Student: How does a binder grip a surface where a helix carrying both kinds of charge lies beside strands with greasy side chains and exposed backbone? That is the problem posed by this FeoA family protein from Eubacteriales.

The target sequence is: MSKALSDLKLGEKATITSITAPLPIKQRFMDMGLVKGSQVAIEKLAPLGNPIQISLKGYSLCIRKEDAQYILIA

The starting minibinder, 86 residues long, is: SQEEEDEEGIERIKEELEPIAAKLAAQDIDIGYRAKREKDDIVVYLRTRKKGVIKDKILRAPKSLGKDEMAGILIKRAGEWLKQQQ

Predicted starting complex, target first:
């Protein structure tokens, strides 16, 4: 069973292995620089758990929790 | 030290922008941001994507202002720009 970005805990780092999102959502990720091979870390979780804030190449990026499940990591 | 002052300012900027960024994300607006040290300035980079339209903004404030004034200026201007993207 593949691990998704939504499974990472605060401060954990991982590398994106694939993005299984439907094309419109995948395009949104790509436009914001989120692609296979990117190293990411969870920076902050909102009080309600949505959205999540991640670190990507020195950027902070807000991702909706429901979209994070499409981002597979290792 | 100057490096410690800079990093404290950057951390404050990130902390203050986070709730604004979360509000945009809740409105289906993608947002990424970065604060970084340069030689004489702290620089904030902002990117939003709303309905396929990408907008970038770069803001600078001199380190010579001191961390509190420098961070305050960048937070205010970044917050104003982000709120305009709604």
């Amino acid at each position: 069973m593949s691990k998704a970005l939504s499974d990472l805990k605060l401060g954990e780092k991982a590398t994106i292995t694939s993005i299984t999102a439907p094309l419109p959502i995948k395009q949104r990720f790509m436009d914001m620089g989120l692609v296979k091979g990117s190293q990411v870390a969870i920076e902050k979780l909102a009080p309600l758990g949505n959205p999540i804030q991640i670190s990507l190449k020195g950027y902070s990026l807000c991702i909706r929790k429901e979209d994070a499940q499409y981002i597979l990591i290792a | 030290s100057q490096e410690e002052e800079d990093e404290e300012g950057i951390e404050r900027i990130k902390e203050e922008l986070e709730p604004i960024a979360a509000k945009l994300a809740a409105q289906d607006i993608d947002i990424g941001y970065r604060a970084k040290r340069e030689k004489d300035d702290i620089v904030v980079y902002l990117r939003t994507r709303k309905k396929g339209v990408i907008k970038d903004k770069i803001l600078r404030a001199p380190k010579s202002l001191g961390k509190d004034e420098m961070a305050g200026i960048l937070i205010k201007r970044a917050g104003e720009w982000l709120k305009q993207q709604q």

Tutor: It has to reconcile charge, shape and hydrogen bonding. Every structure and outcome here reflects a computed view of the interface, not a laboratory measurement.

Student: Which binds more strongly, D28N/D30H or the starting baseline?

Tutor: The baseline is predicted to be far stronger. Binder Asp28, in a loop, forms salt bridges with target Arg28 and Arg64, while binder Asp30, in the first strand, pairs with target Arg28 and touches Met32. The mutant cannot be placed reliably. Losing negative charge probably hurts, though neither swap is isolated.

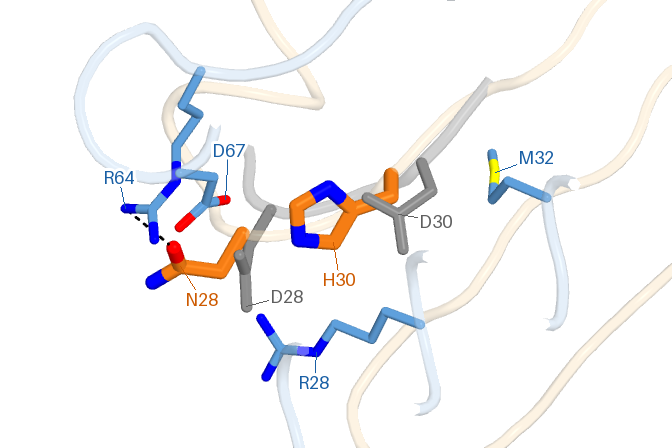
D28N/D30H is shown near target Arg28, Met32 and Arg64, with old side chains gray, new ones orange and target residues blue. Throughout, dashed lines are the polar contacts of just the one model drawn; the description keeps to bonds found in a majority of the models.

Student: If we swap in A25L, does the binder hold on any differently?

Tutor: Yes, its modelled hold is far better, making this the baseline. In the binder's first helix, Ala25 touches target Pro51. Leucine also reaches Cys62, Ile63 and Arg64, with a backbone hydrogen bond to Arg64. Filling that patch seems to outweigh a lost backbone bond between binder Ile31 and target Cys62.

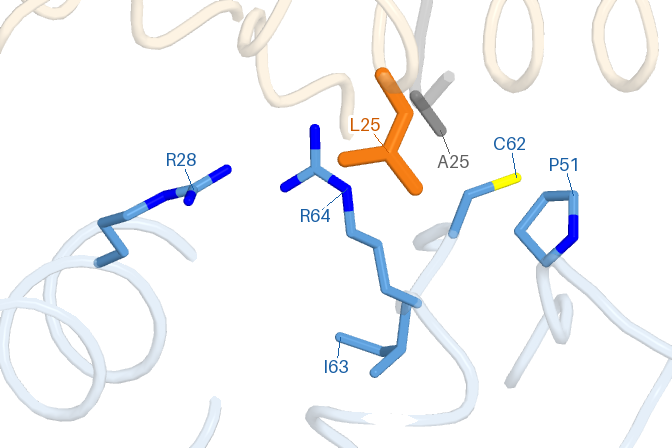
A25L is shown with target Pro51, Cys62, Ile63 and Arg64.

Student: Could K14R/A26E give a tighter hold?

Tutor: No, the predicted hold stays similar, so the baseline stands. Both swaps lie in the first helix. Arginine preserves binder Lys14's salt bridge to target Glu43, while binder Ala26 only grazes target Arg64 and glutamate finds no lasting partner.

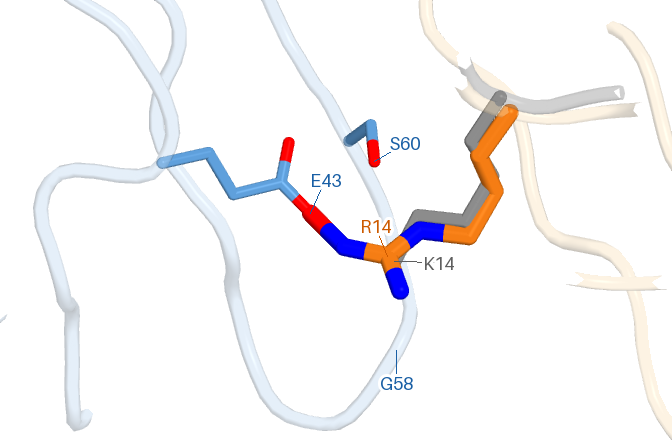
K14R is shown with target Glu43, Gly58 and Ser60.

Student: Is I54H predicted to strengthen or weaken binding?

Tutor: It is predicted to weaken it greatly. Binder Ile54, in the third strand, rests against target Asp31, as does histidine. However, binder Arg47 loses its hydrogen bond to that aspartate's backbone and its contact with target Met32. Isoleucine may help position the arginine.

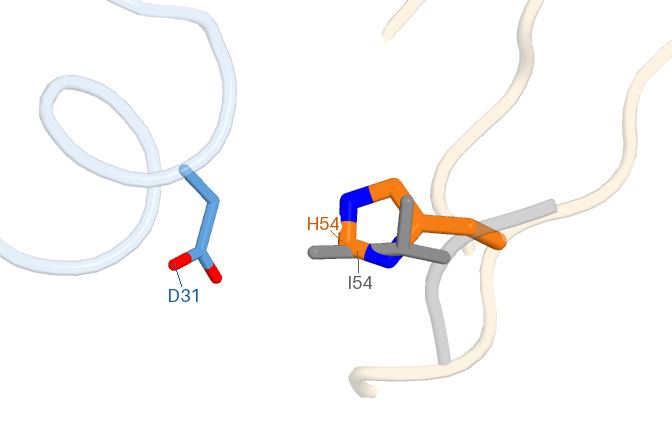
I54H is shown beside target Asp31.

Student: How does A21L/R49M rank against the baseline?

Tutor: The baseline is computed to bind far more strongly. Binder Ala21, in the first helix, skims target Cys62. Binder Arg49, in the second strand, lies against target Arg28 and Met32 and forms a salt bridge with Asp31. Methionine cannot supply that charge, but the mutant has no dependable placement, so the cause stays uncertain.

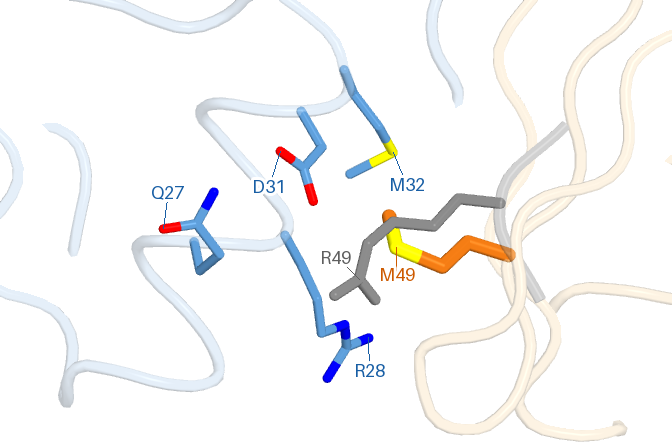
R49M is shown with target Arg28, Asp31 and Met32.

Student: Does swapping in E18N/D28W change the hold?

Tutor: Yes, the binder is predicted to lose hold. In its first helix, Asn18 gives up glutamate's salt bridge to target Lys44 and gains a hydrogen bond to Gln53. Binder Trp28 leans on target Arg64 where aspartate paired with its charge. Either lost salt bridge could matter.

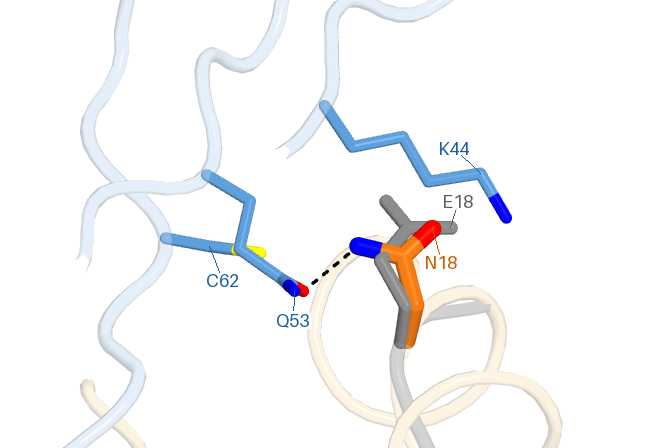
E18N is shown with target Lys44, Gln53 and Cys62.

Student: Could E18S/Y45T tighten the grip?

Tutor: Yes, the modelled grip is tighter, and both swaps join the baseline. Binder Ser18 hydrogen-bonds to target Gln53, giving up the salt bridge to Lys44. In the second strand, binder Thr45 meets target Tyr59, whereas tyrosine had no stable contact, and binder Arg34 gains a hydrogen bond to that same residue. Neither swap can take sole credit.

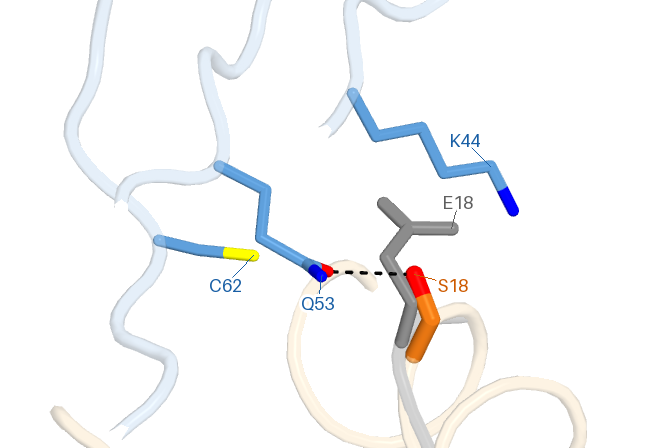
E18S is shown with target Lys44, Gln53 and Cys62.

Student: Should L25P strengthen or weaken binding?

Tutor: It is predicted to weaken it. Proline keeps most of binder Leu25's partners but loses target Ile63, and it may strain the helix. Binder Ile31 regains its backbone bond to target Cys62, and binder Asp30 pairs with target Arg64, apparently without making up the difference.

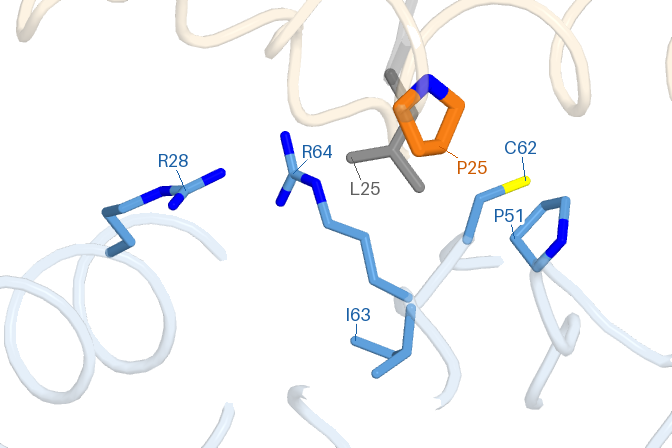
L25P is shown with target Pro51, Cys62, Ile63 and Arg64.

Student: Which is stronger, R34I or the baseline?

Tutor: Neither; they look equivalent in the prediction, so binder Arg34 stays in the first strand. Isoleucine still covers target Gly58 and Tyr59, although the hydrogen bond to Tyr59 goes, as does binder Thr45's contact with it. Those interactions seem dispensable here.

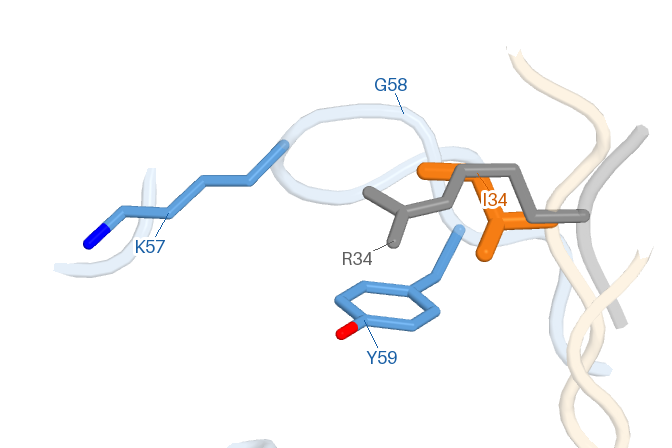
R34I is shown with target Lys57, Gly58 and Tyr59.

Student: With A22R swapped in, is the hold any different?

Tutor: Not really; the computed hold is as before. Binder Ala22, in the first helix, touches target Pro51, and the much longer arginine finds no further partner. Alanine stays.

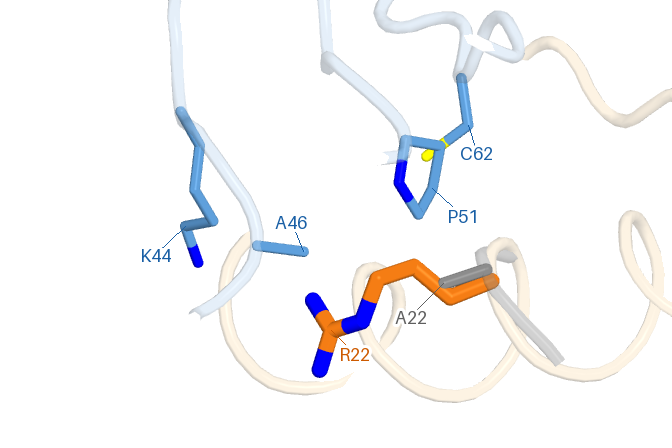
A22R is shown with target Lys44, Pro51 and Cys62.

Student: Could L25Y/R49L give a tighter hold?

Tutor: No, a far looser one is predicted. Binder Tyr25 covers the same patch as leucine but lacks the backbone hydrogen bond to target Arg64. Binder Leu49 lies against the target helix without the salt bridge to Asp31. Either change could be responsible.

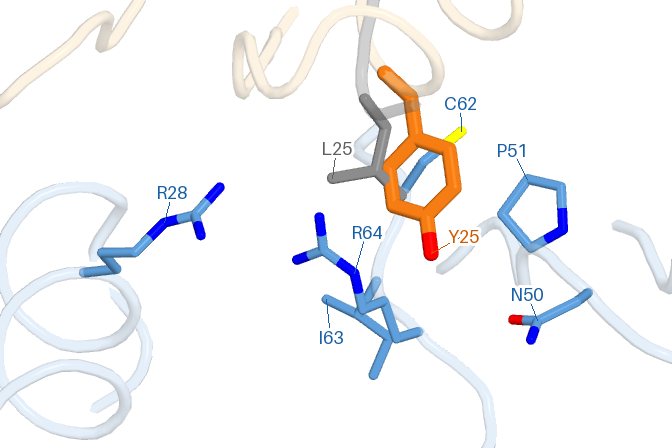
L25Y is shown with target Pro51, Cys62, Ile63 and Arg64.

Student: Is R49E expected to strengthen or weaken binding?

Tutor: It is expected to weaken it sharply. Binder Arg49 sits near target Arg28, so reversing its charge might look attractive. But glutamate puts a negative charge beside target Asp31, replacing a salt bridge with likely repulsion. This lone swap suggests that pairing with Asp31 matters more than avoiding the neighboring arginine.

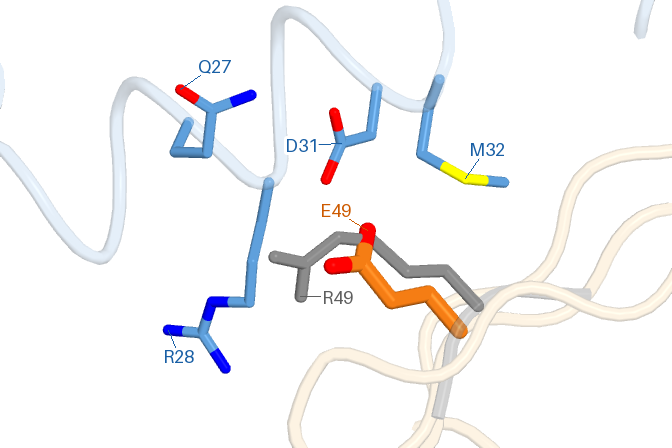
R49E is shown with target Arg28, Asp31 and Met32.

Student: Where does A21G/G32A rank against the baseline?

Tutor: About level in predicted binding, so neither swap is kept. Binder Gly21 only brushes target Cys62, as alanine does. In the first strand, binder Ala32 settles against target Tyr59, which glycine hardly reaches, but the pair brings no clear benefit.

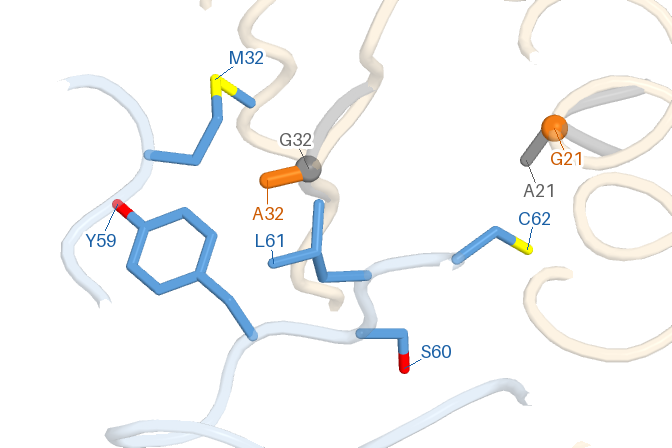
A21G/G32A is shown with target Tyr59, Leu61 and Cys62.

Student: If we swap in A26D, does the hold change?

Tutor: Not really; the modelled hold is similar, and the baseline stays. Like alanine, binder Asp26 scarcely reaches target Arg64. A nearby opposite charge does not guarantee a salt bridge.

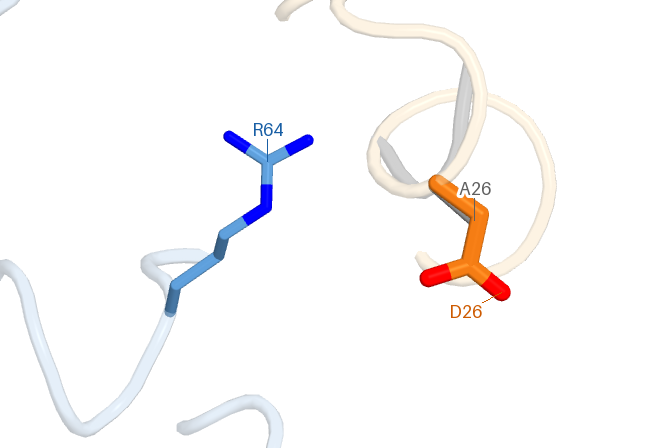
A26D is shown near target Arg64.

Student: Could A21L alone tighten the hold?

Tutor: No, the predicted hold is looser. Binder Leu21 presses on target Leu61 and Cys62, making more contact than alanine, but binder Tyr33 loses its hydrogen bond to target Gln53. The added bulk may disturb the neighboring fit.

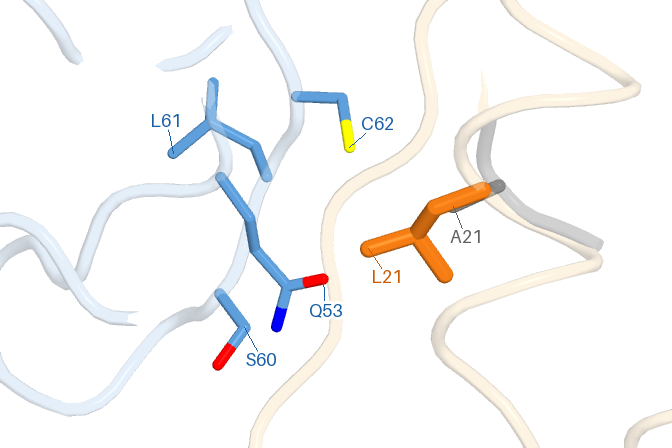
A21L is shown with target Gln53, Leu61 and Cys62.

Student: Is I31L/G32L predicted to strengthen or weaken binding?

Tutor: It is predicted to strengthen it, and the mutant becomes the baseline. In the first strand, binder Leu31 stays as marginal a contact as isoleucine, while Leu32 rests on target Tyr59 and Leu61, which glycine only skims. Binder Asp30 also gains packing against target Arg28, and binder Arg49 against target Met32. Better hydrophobic filling is plausible, although the swaps are not separated.

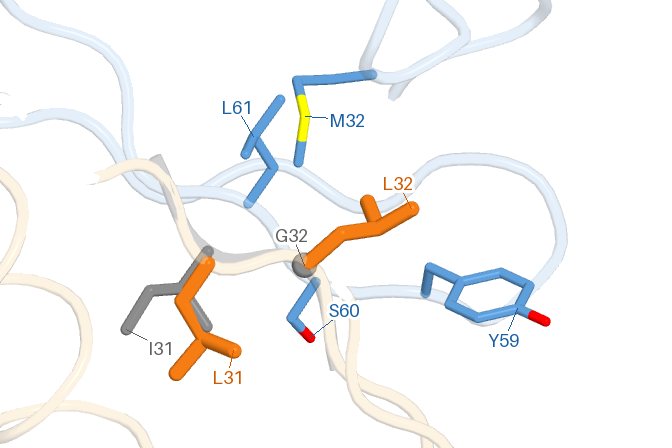
I31L/G32L is shown with target Met32, Tyr59, Ser60 and Leu61.

Student: Which binds more strongly, A21N/R49N or the baseline?

Tutor: The baseline, according to the prediction. Binder Asn21 makes fuller contact with target Cys62, but binder Tyr33 again loses its bond to target Gln53. Binder Asn49 keeps target Met32 while losing Arg28 and the salt bridge to Asp31. Both swaps may contribute.

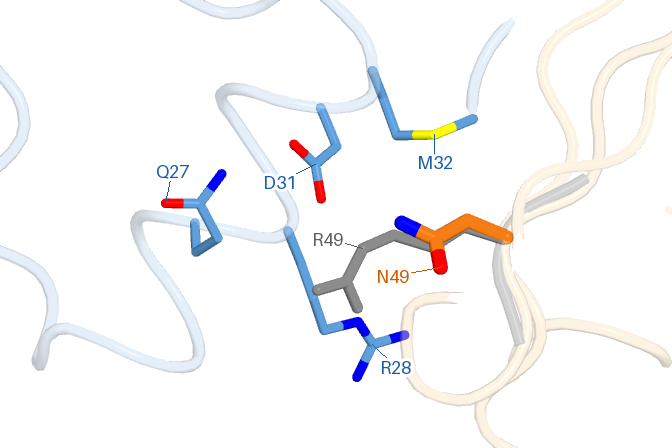
R49N is shown with target Arg28, Asp31 and Met32.

Student: Does the binder hold on differently with K39E?

Tutor: Not really; predicted binding is about the same, so lysine stays. This binder loop position makes no sustained contact with the target with either charge.

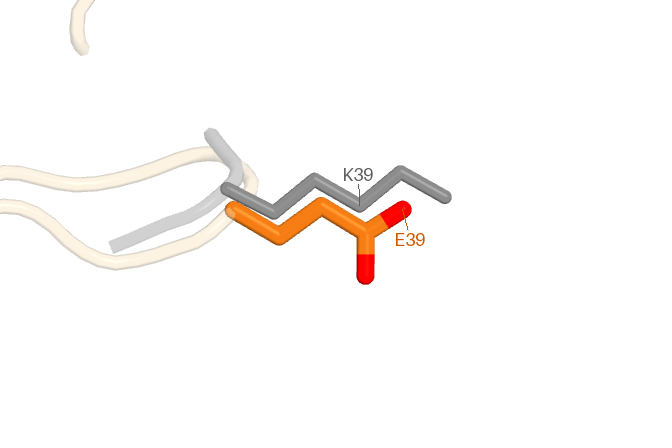
K39E is shown with no target residue close enough to draw.

Student: Which design comes out best overall?

Tutor: The one carrying E18S/A25L/I31L/G32L/Y45T. It is predicted to bind far better than the start, with a confidently modelled interface.

Its sequence is: SQEEEDEEGIERIKEELSPIAAKLLAQDIDLLYRAKREKDDIVVTLRTRKKGVIKDKILRAPKSLGKDEMAGILIKRAGEWLKQQQ

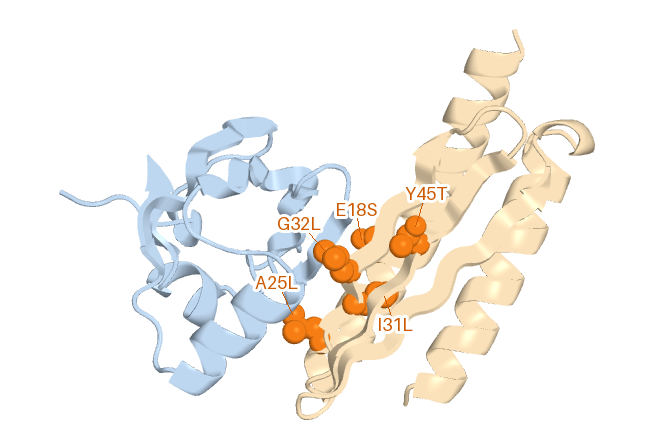
The whole final complex shows the target in pale blue and the binder in pale orange, with side chains that differ from the start as orange spheres.

Student: So what does this target want from a binder?

Tutor: The predictions favor fitted hydrophobic packing beside matched charges. The clearest gain is leucine at binder position 25, covering target Pro51, Cys62, Ile63 and Arg64. Binder Leu32 against target Tyr59 and Leu61 is favored in company with binder Leu31, as is the small polar pair Ser18 and Thr45.

For charge, they favor binder Arg49 facing target Asp31, and aspartates at binder positions 28 and 30 facing the target's arginines. They also favor preserving the hydrogen bonds from binder Tyr33 to target Gln53 and the Ser60 backbone, and from binder Arg47 to the target Asp31 backbone, which binder Ile54 may support.

On the binder, they argue against an acid at 49, proline at 25, histidine at 54, bulk at 21 and neutralizing both aspartates. The swaps at 14, 22, 26, 34 and 39 leave predicted binding about where it was.